The target is an RNA polymerase sigma factor from Eubacteriales.

Target sequence: MSEEIENITYFSKTDLLHEIILDEEKNALWNALRKLSDKKREVILLQYFAGFDQRKIAAVLQITPENVRILSYRAKKELKKLLGGERKL

Starting binder sequence: SFSDEAVEEIYKSVYEDEDDGDDIVEIDVGGVTVVFLFEYDEDDKDDEDLTIKLGIPEDDGDAELYDLDKELFNEVLNMSPEQLDEFVKELQQ

The two are predicted to dock like this:
């Protein structure tokens, strides 16, 4: 799970330096993801970075698909609080 | 890269509600967080193809889910704050 975040941060040096310097949204998102509980973070990473659907996430994490949806919903609500109530760009 | 697209998708989902997360409602009842989960059951031939589940989630724990039939859900919607508090406490027993 956390390996995928670490792999993302080691992209091409030239591209990453420009993205990090100019893309505050990416940095803010990674900082917010670190603050989530383990299961909430794992669901977001599997859903958006690995592209898994709810049933596959449920199988990987050994929880119900309903709990995947609940964790995803609550994780996004917490991310909004951590990132600020309005998207700043 | 695909990581840029994933970041954009998360931001859209968080701020613009572009995913299908509107089938979950979260409320606070007597200091307890309660979630309602609404699901359509494609195998049900009746007009009651909507499944309603109630959960009391913990920070990193799985919520135990309780099936609500349509009648009980309507009762919950009409409960006073005091009635809701009692109902939630009974579910936790």

All structures and outcomes here are computed predictions, and none has been checked by experiment.

## Design 1

Would I regret ordering the binder with Phe2 to Leu, Asp22 to Tyr and Gly61 to Thr? No, predicted binding improves, and all three mutations carry forward. On strand 1, Tyr22 rests against target Arg69, whereas the aspartate had no lasting contact, and nearby binder Ile24 picks up target Ile70. In the loops, Leu2 gives up a faint touch on target Phe49, and position 61 stays unengaged. The new packing may explain the gain, but no mutation is isolated.

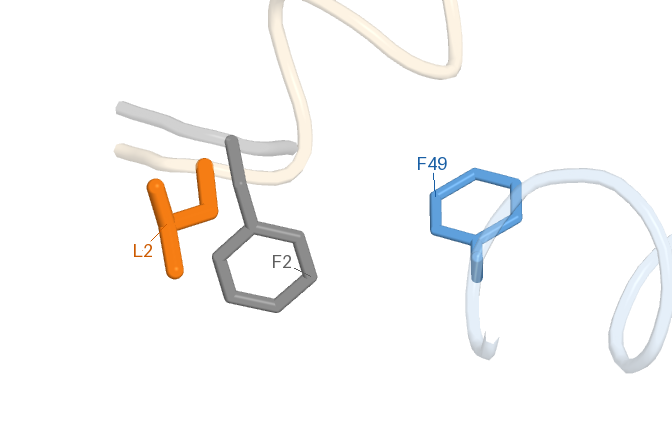
Phe2 to Leu near target Phe49, with the old side chain gray, the new one orange and target residues blue. Dashes in these pictures mark polar contacts in a single prediction; the discussion ignores those that don't recur across predictions.

## Design 2

Are Tyr11 to Ile and Tyr15 to Met, in binder helix 1, likely to gain or lose affinity? They are predicted to lose a great deal. Tyr11 covered target Glu25, Leu29, Leu83 and Arg87, while Tyr15 lay along Lys80 and Gly84 through Arg87. They also hydrogen-bonded to the backbone of target Glu25 and Gly84, respectively. Neither replacement has a ring or hydroxyl, and only packing on Glu25 and Leu83 remains.

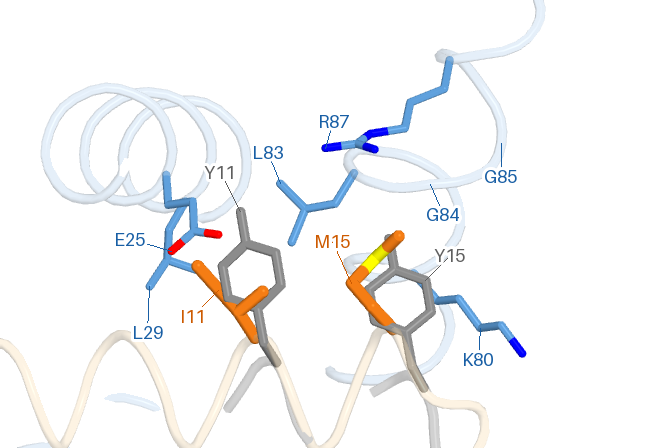
Tyr11 to Ile and Tyr15 to Met, with target Glu25, Leu29, Lys80, Leu83 and Arg87.

## Design 3

Should Glu8 to Leu, Ile10 to Met and Tyr15 to Trp, all in helix 1, bind worse than the best design so far? Yes, the model expects weaker binding. Leu8 cannot keep the salt bridge to target Arg87, and Trp15 packs broadly but misses the hydrogen bond to Gly84. Binder Tyr11 also loses target Leu29 and its bond to Glu25. Together these losses may outweigh Met10's added reach to target Leu33.

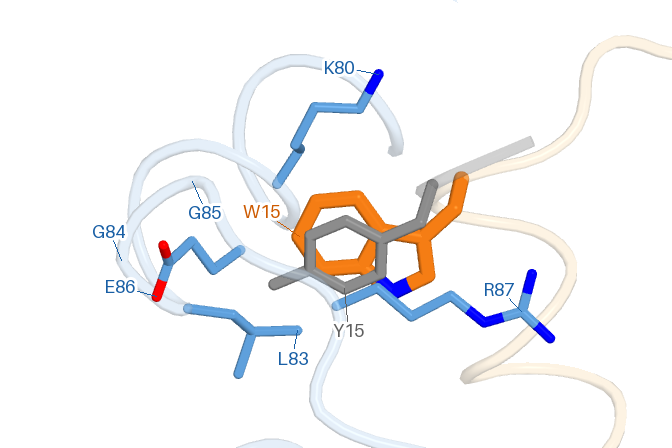
Tyr15 to Trp beside target Lys80, Leu83 and Gly84 through Arg87.

## Design 4

Would Ile10 to Leu, Ser13 to Ile and Tyr15 to Phe in the same helix be a regrettable order? Probably, as predicted binding is far worse. Ile13 lacks the hydroxyl with which serine bonded to target Tyr48 and Lys76, though a backbone bond to Lys76 forms. Phe15 lacks the bond to target Gly84 and touches only Lys80 and Leu83. Leu10 loses target Ile44 and Phe49. The missing hydroxyls are plausible causes, but the effects are entangled.

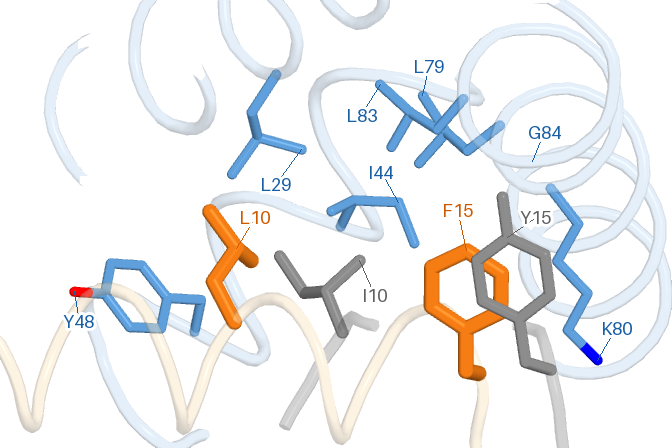
Ile10 to Leu and Tyr15 to Phe, with target Leu29, Ile44, Tyr48, Lys80 and Gly84.

## Design 5

Does Ile10 to Leu alone raise or lower affinity? Likely neither, as predicted affinity holds and the best design so far stands. Leucine occupies the same hydrophobic patch of target Leu29, Ile44, Tyr48 and Phe49, and adds Leu79. Design 4's drop therefore probably involves its other mutations.

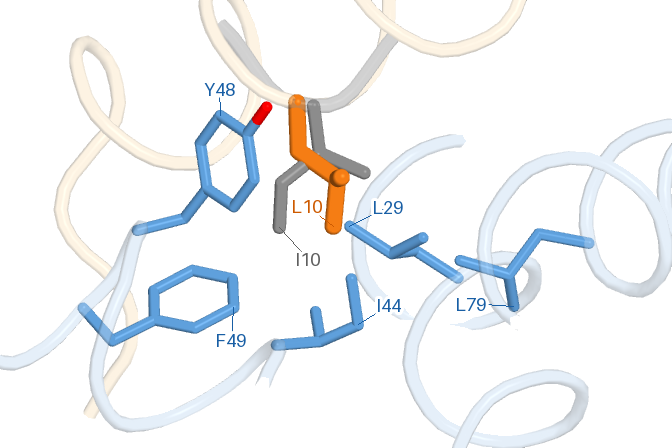
Ile10 to Leu among target Leu29, Ile44, Tyr48, Phe49 and Leu79.

## Design 6

Should we expect weaker binding from Val14 to Ile in helix 1? No, the prediction is about the same, and valine stays. Both side chains nestle against target Lys76, Leu79 and Lys80, so the extra carbon finds no new partner.

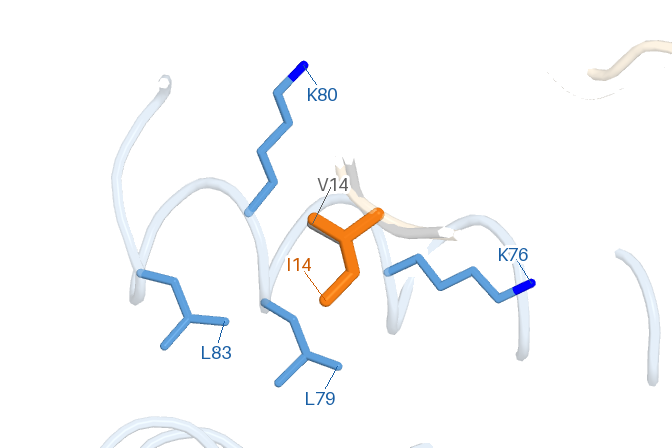
Val14 to Ile beside target Lys76, Leu79, Lys80 and Leu83.

## Design 7

Would I be sorry to order Ala6 to Asp, early in helix 1? Probably, since modelled binding gets worse. Both residues touch target Phe49, but aspartate puts a charge against that nonpolar ring. It likely sheds water there without a compensating partner.

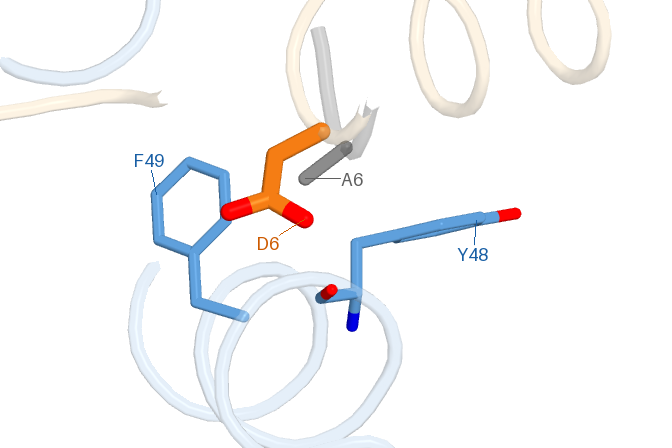
Ala6 to Asp near target Tyr48 and Phe49.

## Design 8

Is Glu9 to Lys in helix 1 likely to gain or lose affinity? Neither, by the prediction, and it is not kept. Both residues lean on target Tyr48, probably through their carbon stems, which would explain why reversing the charge matters little.

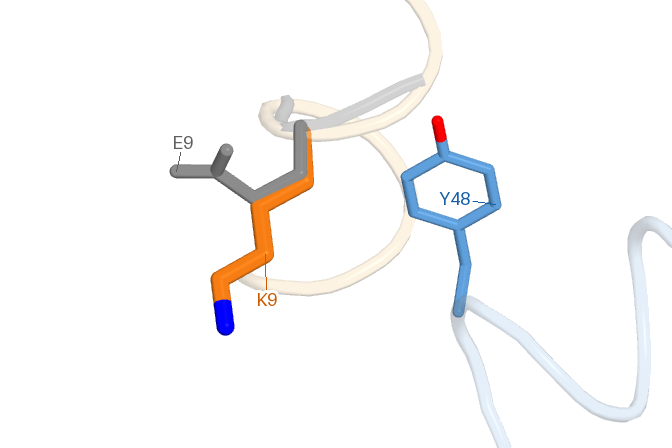
Glu9 to Lys next to target Tyr48.

## Design 9

Should Lys53 to Glu on strand 3, with Ala63 to Pro in a loop, trail the best design so far? Yes, predicted binding is much weaker. Lys53 lay against target Glu66, so glutamate brings like charges together. Proline has no backbone NH, and the backbone hydrogen bond to target Asn67 disappears. Binder Asp60 also loses its bond to the target's Lys39 backbone. Either mutation could be responsible.

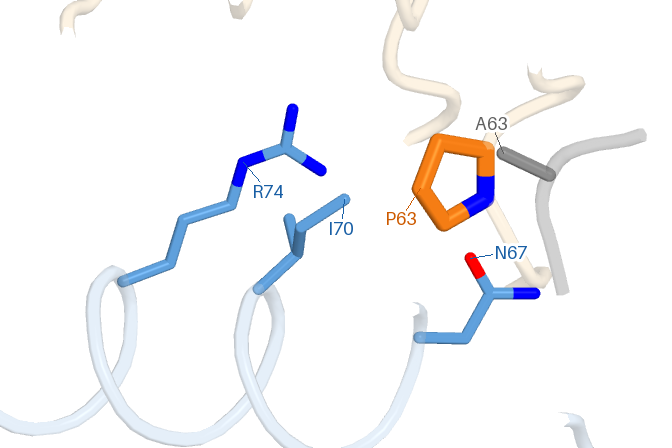
Ala63 to Pro near target Asn67, Ile70 and Arg74.

## Design 10

Would I regret ordering Tyr11 to Phe, Glu26 to Phe and Leu65 to Phe? Probably, because computed binding falls sharply. Phe11 keeps the tyrosine's packing but not its hydrogen bond to target Glu25. On strand 1, Phe26 trades salt bridges with target Arg74 and Lys77 for nonpolar contact. In its loop, Phe65 meets target Glu66 and Ile70 as leucine did. The lost polar pairings seem the likeliest cause.

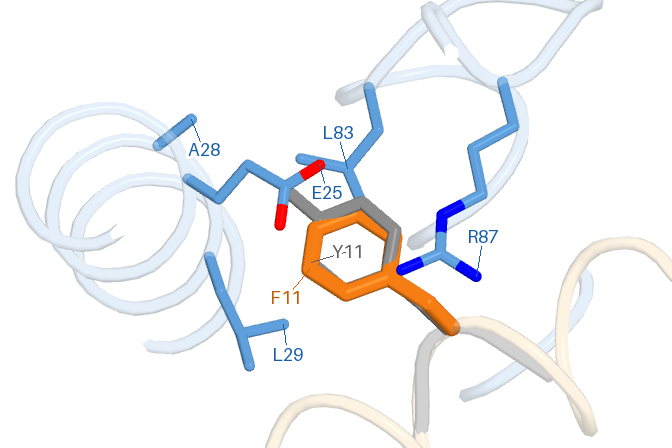
Tyr11 to Phe with target Glu25, Ala28, Leu29, Leu83 and Arg87.

## Design 11

Which way does affinity move with Ile24 to Leu on strand 1 and Glu58 to Asp in a loop? It is predicted to fall. Ile24 spanned target Arg69, Ile70 and Tyr73, while leucine, branching farther from the backbone, keeps only Tyr73. Asp58 loses just a glancing contact with target Arg74, making position 24 the stronger suspect.

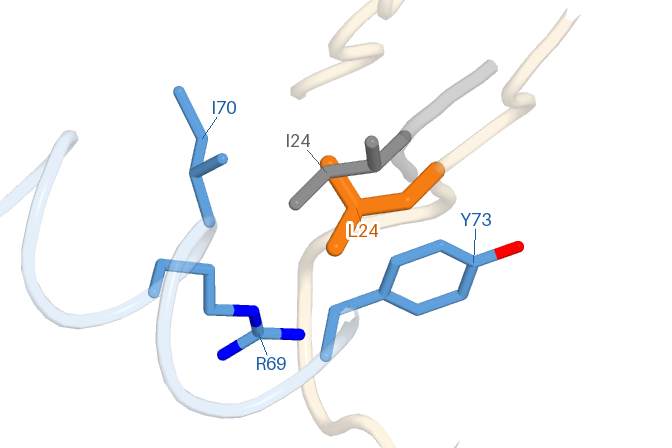
Ile24 to Leu beside target Arg69, Ile70 and Tyr73.

## Design 12

Should Asp4 to Tyr in helix 1 bind worse than the best design so far? No, it is expected to bind similarly, and aspartate stays. The salt bridge to target Lys26 gives way to packing on Leu22 and Lys26 and a hydrogen bond to Asp23, apparently an even exchange.

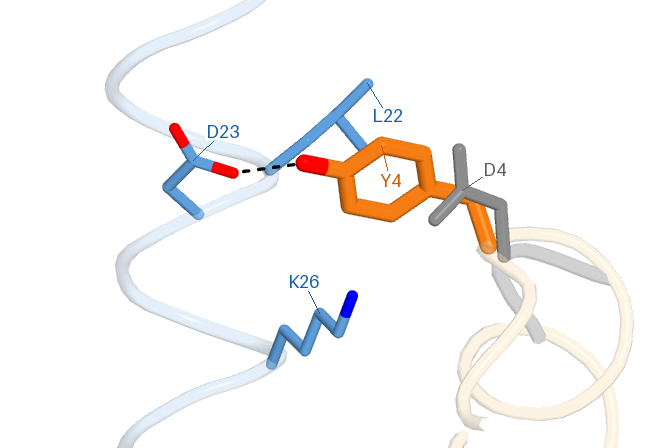
Asp4 to Tyr near target Leu22, Asp23 and Lys26.

## Design 13

Is Asp4 to Glu an order I would regret? Not really, as predicted binding is unchanged, though the mutation is not adopted. The longer acid only grazes target Lys26. With the salt bridge gone and nothing replacing it, that pairing appears dispensable.

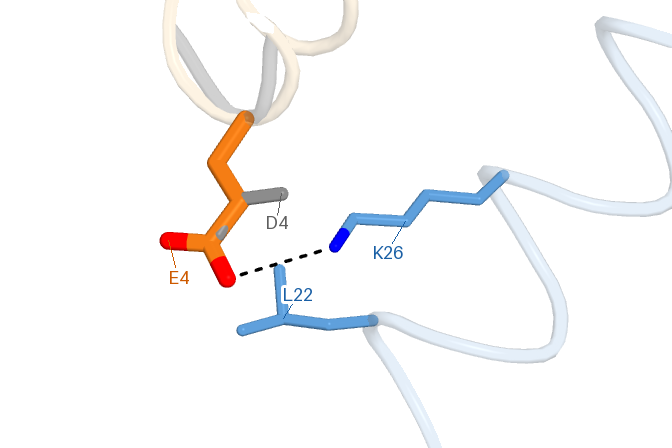
Asp4 to Glu near target Leu22 and Lys26.

## Design 14

Are Tyr15 to Lys and Tyr22 to Ser likely to gain or lose affinity? The predicted loss is large. Lys15 leaves the target surface from Lys80 to Arg87, perhaps repelled by those positive charges. Ser22 no longer reaches target Arg69, and binder Ile24 slips off target Ile70. Helix and strand both lose ring contacts, so the blame cannot be divided.

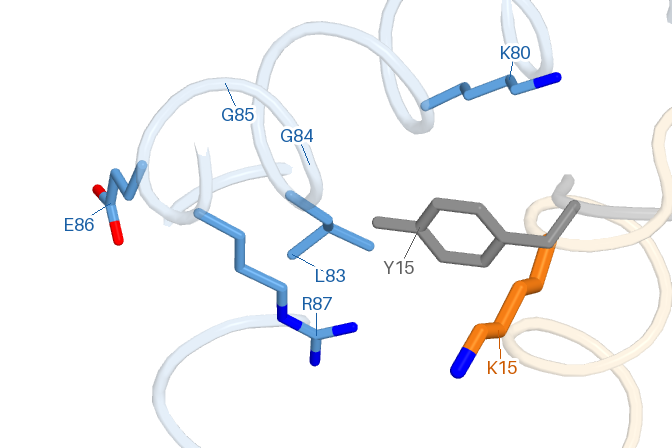
Tyr15 to Lys with target Lys80, Leu83 and Gly84 through Arg87.

## Design 15

Should Ile10 to Leu, paired with Phe73 to Tyr in binder helix 2, weaken binding? No, it is predicted to bind better, and both mutations carry forward. Leu10 again adds target Leu79, but alone it made little difference. That points to binder Tyr73 or the combination, although position 73 has no stable target contact before or after to explain the gain.

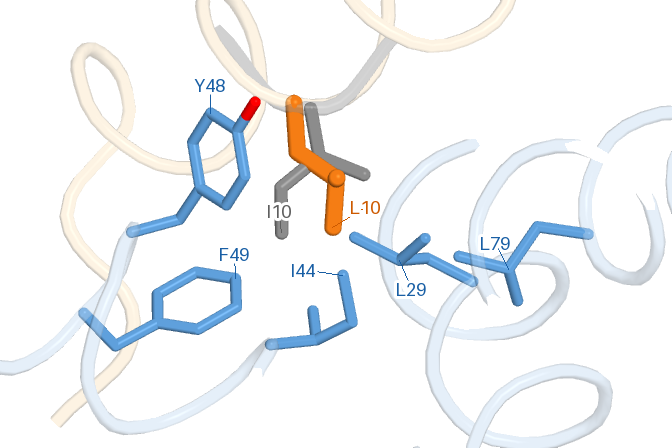
Ile10 to Leu against target Leu29, Ile44, Tyr48, Phe49 and Leu79.

## Design 16

Would I regret adding Val25 to Gln on strand 1? No, modelled binding improves, making this the best design so far. Neither side chain holds a contact with the target, so the contacts leave the result unexplained.

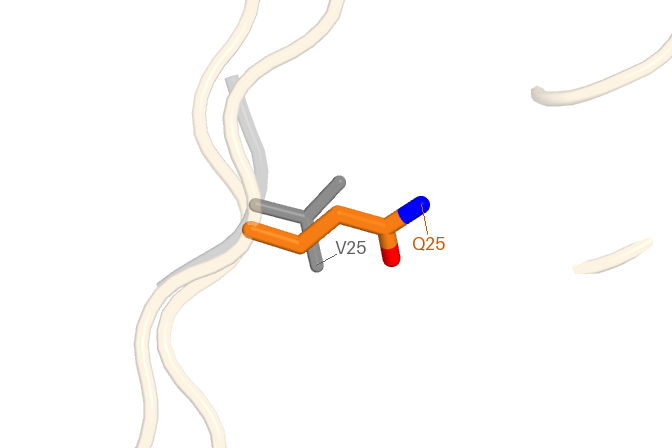
Val25 to Gln, with no target residue close enough to draw.

## Design 17

Do Asp23 to Lys, Phe38 to Leu and Asp60 to Glu gain or lose affinity? Likely neither, as the prediction holds level, and they are not kept. Strand positions 23 and 38 have no lasting target contact either way. Loop residue Glu60 abandons aspartate's hydrogen bonds to target Ser37, Asp38 and Lys39. A new salt bridge from binder Asp59 to target Arg74 may compensate.

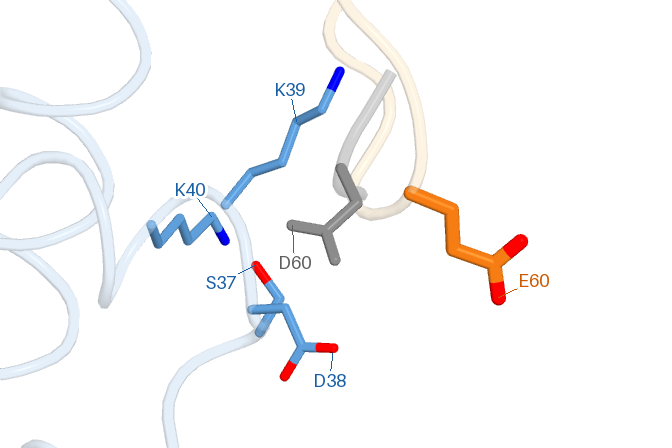
Asp60 to Glu near target Ser37, Asp38, Lys39 and Lys40.

## What the predictions favor

Design 16 is the overall best, with a confidently modelled interface and far better predicted binding than the start. It carries Phe2 to Leu, Ile10 to Leu, Asp22 to Tyr, Val25 to Gln, Gly61 to Thr and Phe73 to Tyr.

Final binder sequence: SLSDEAVEELYKSVYEDEDDGYDIQEIDVGGVTVVFLFEYDEDDKDDEDLTIKLGIPEDDTDAELYDLDKELYNEVLNMSPEQLDEFVKELQQ

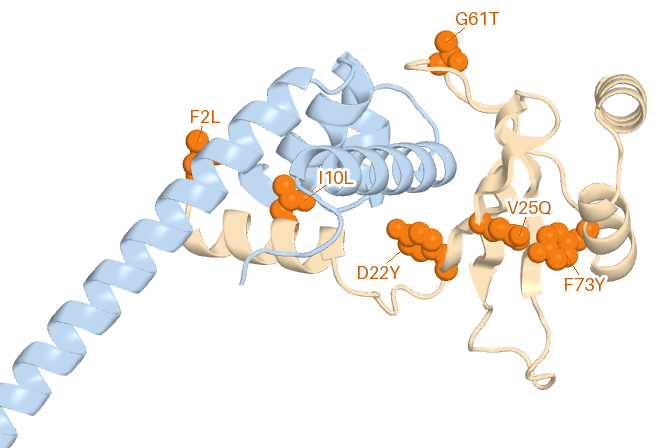
The final complex, with the target pale blue, the binder pale orange and mutated side chains as orange spheres.

On binder helix 1, the predictions favor small, uncharged Ala6 against target Phe49, with leucine or isoleucine at 10 and valine or isoleucine at 14 for hydrophobic packing. They also favor Tyr11, Ser13 and Tyr15, which combine packing with hydrogen bonds. Every design replacing one of these fares worse, though always with other mutations present. Binder positions 4 and 9 appear tolerant.

On the strands, the favored arrangement sets binder Tyr22 against target Arg69, Ile24 against Ile70 and Tyr73, and acidic Glu26 opposite Arg74 and Lys77. The clearest thing to avoid is aspartate at binder position 6. Evidence from combined mutations also argues against an acid at 53 near target Glu66, proline at 63, and swapping hydrogen bonds or salt bridges for nonpolar bulk.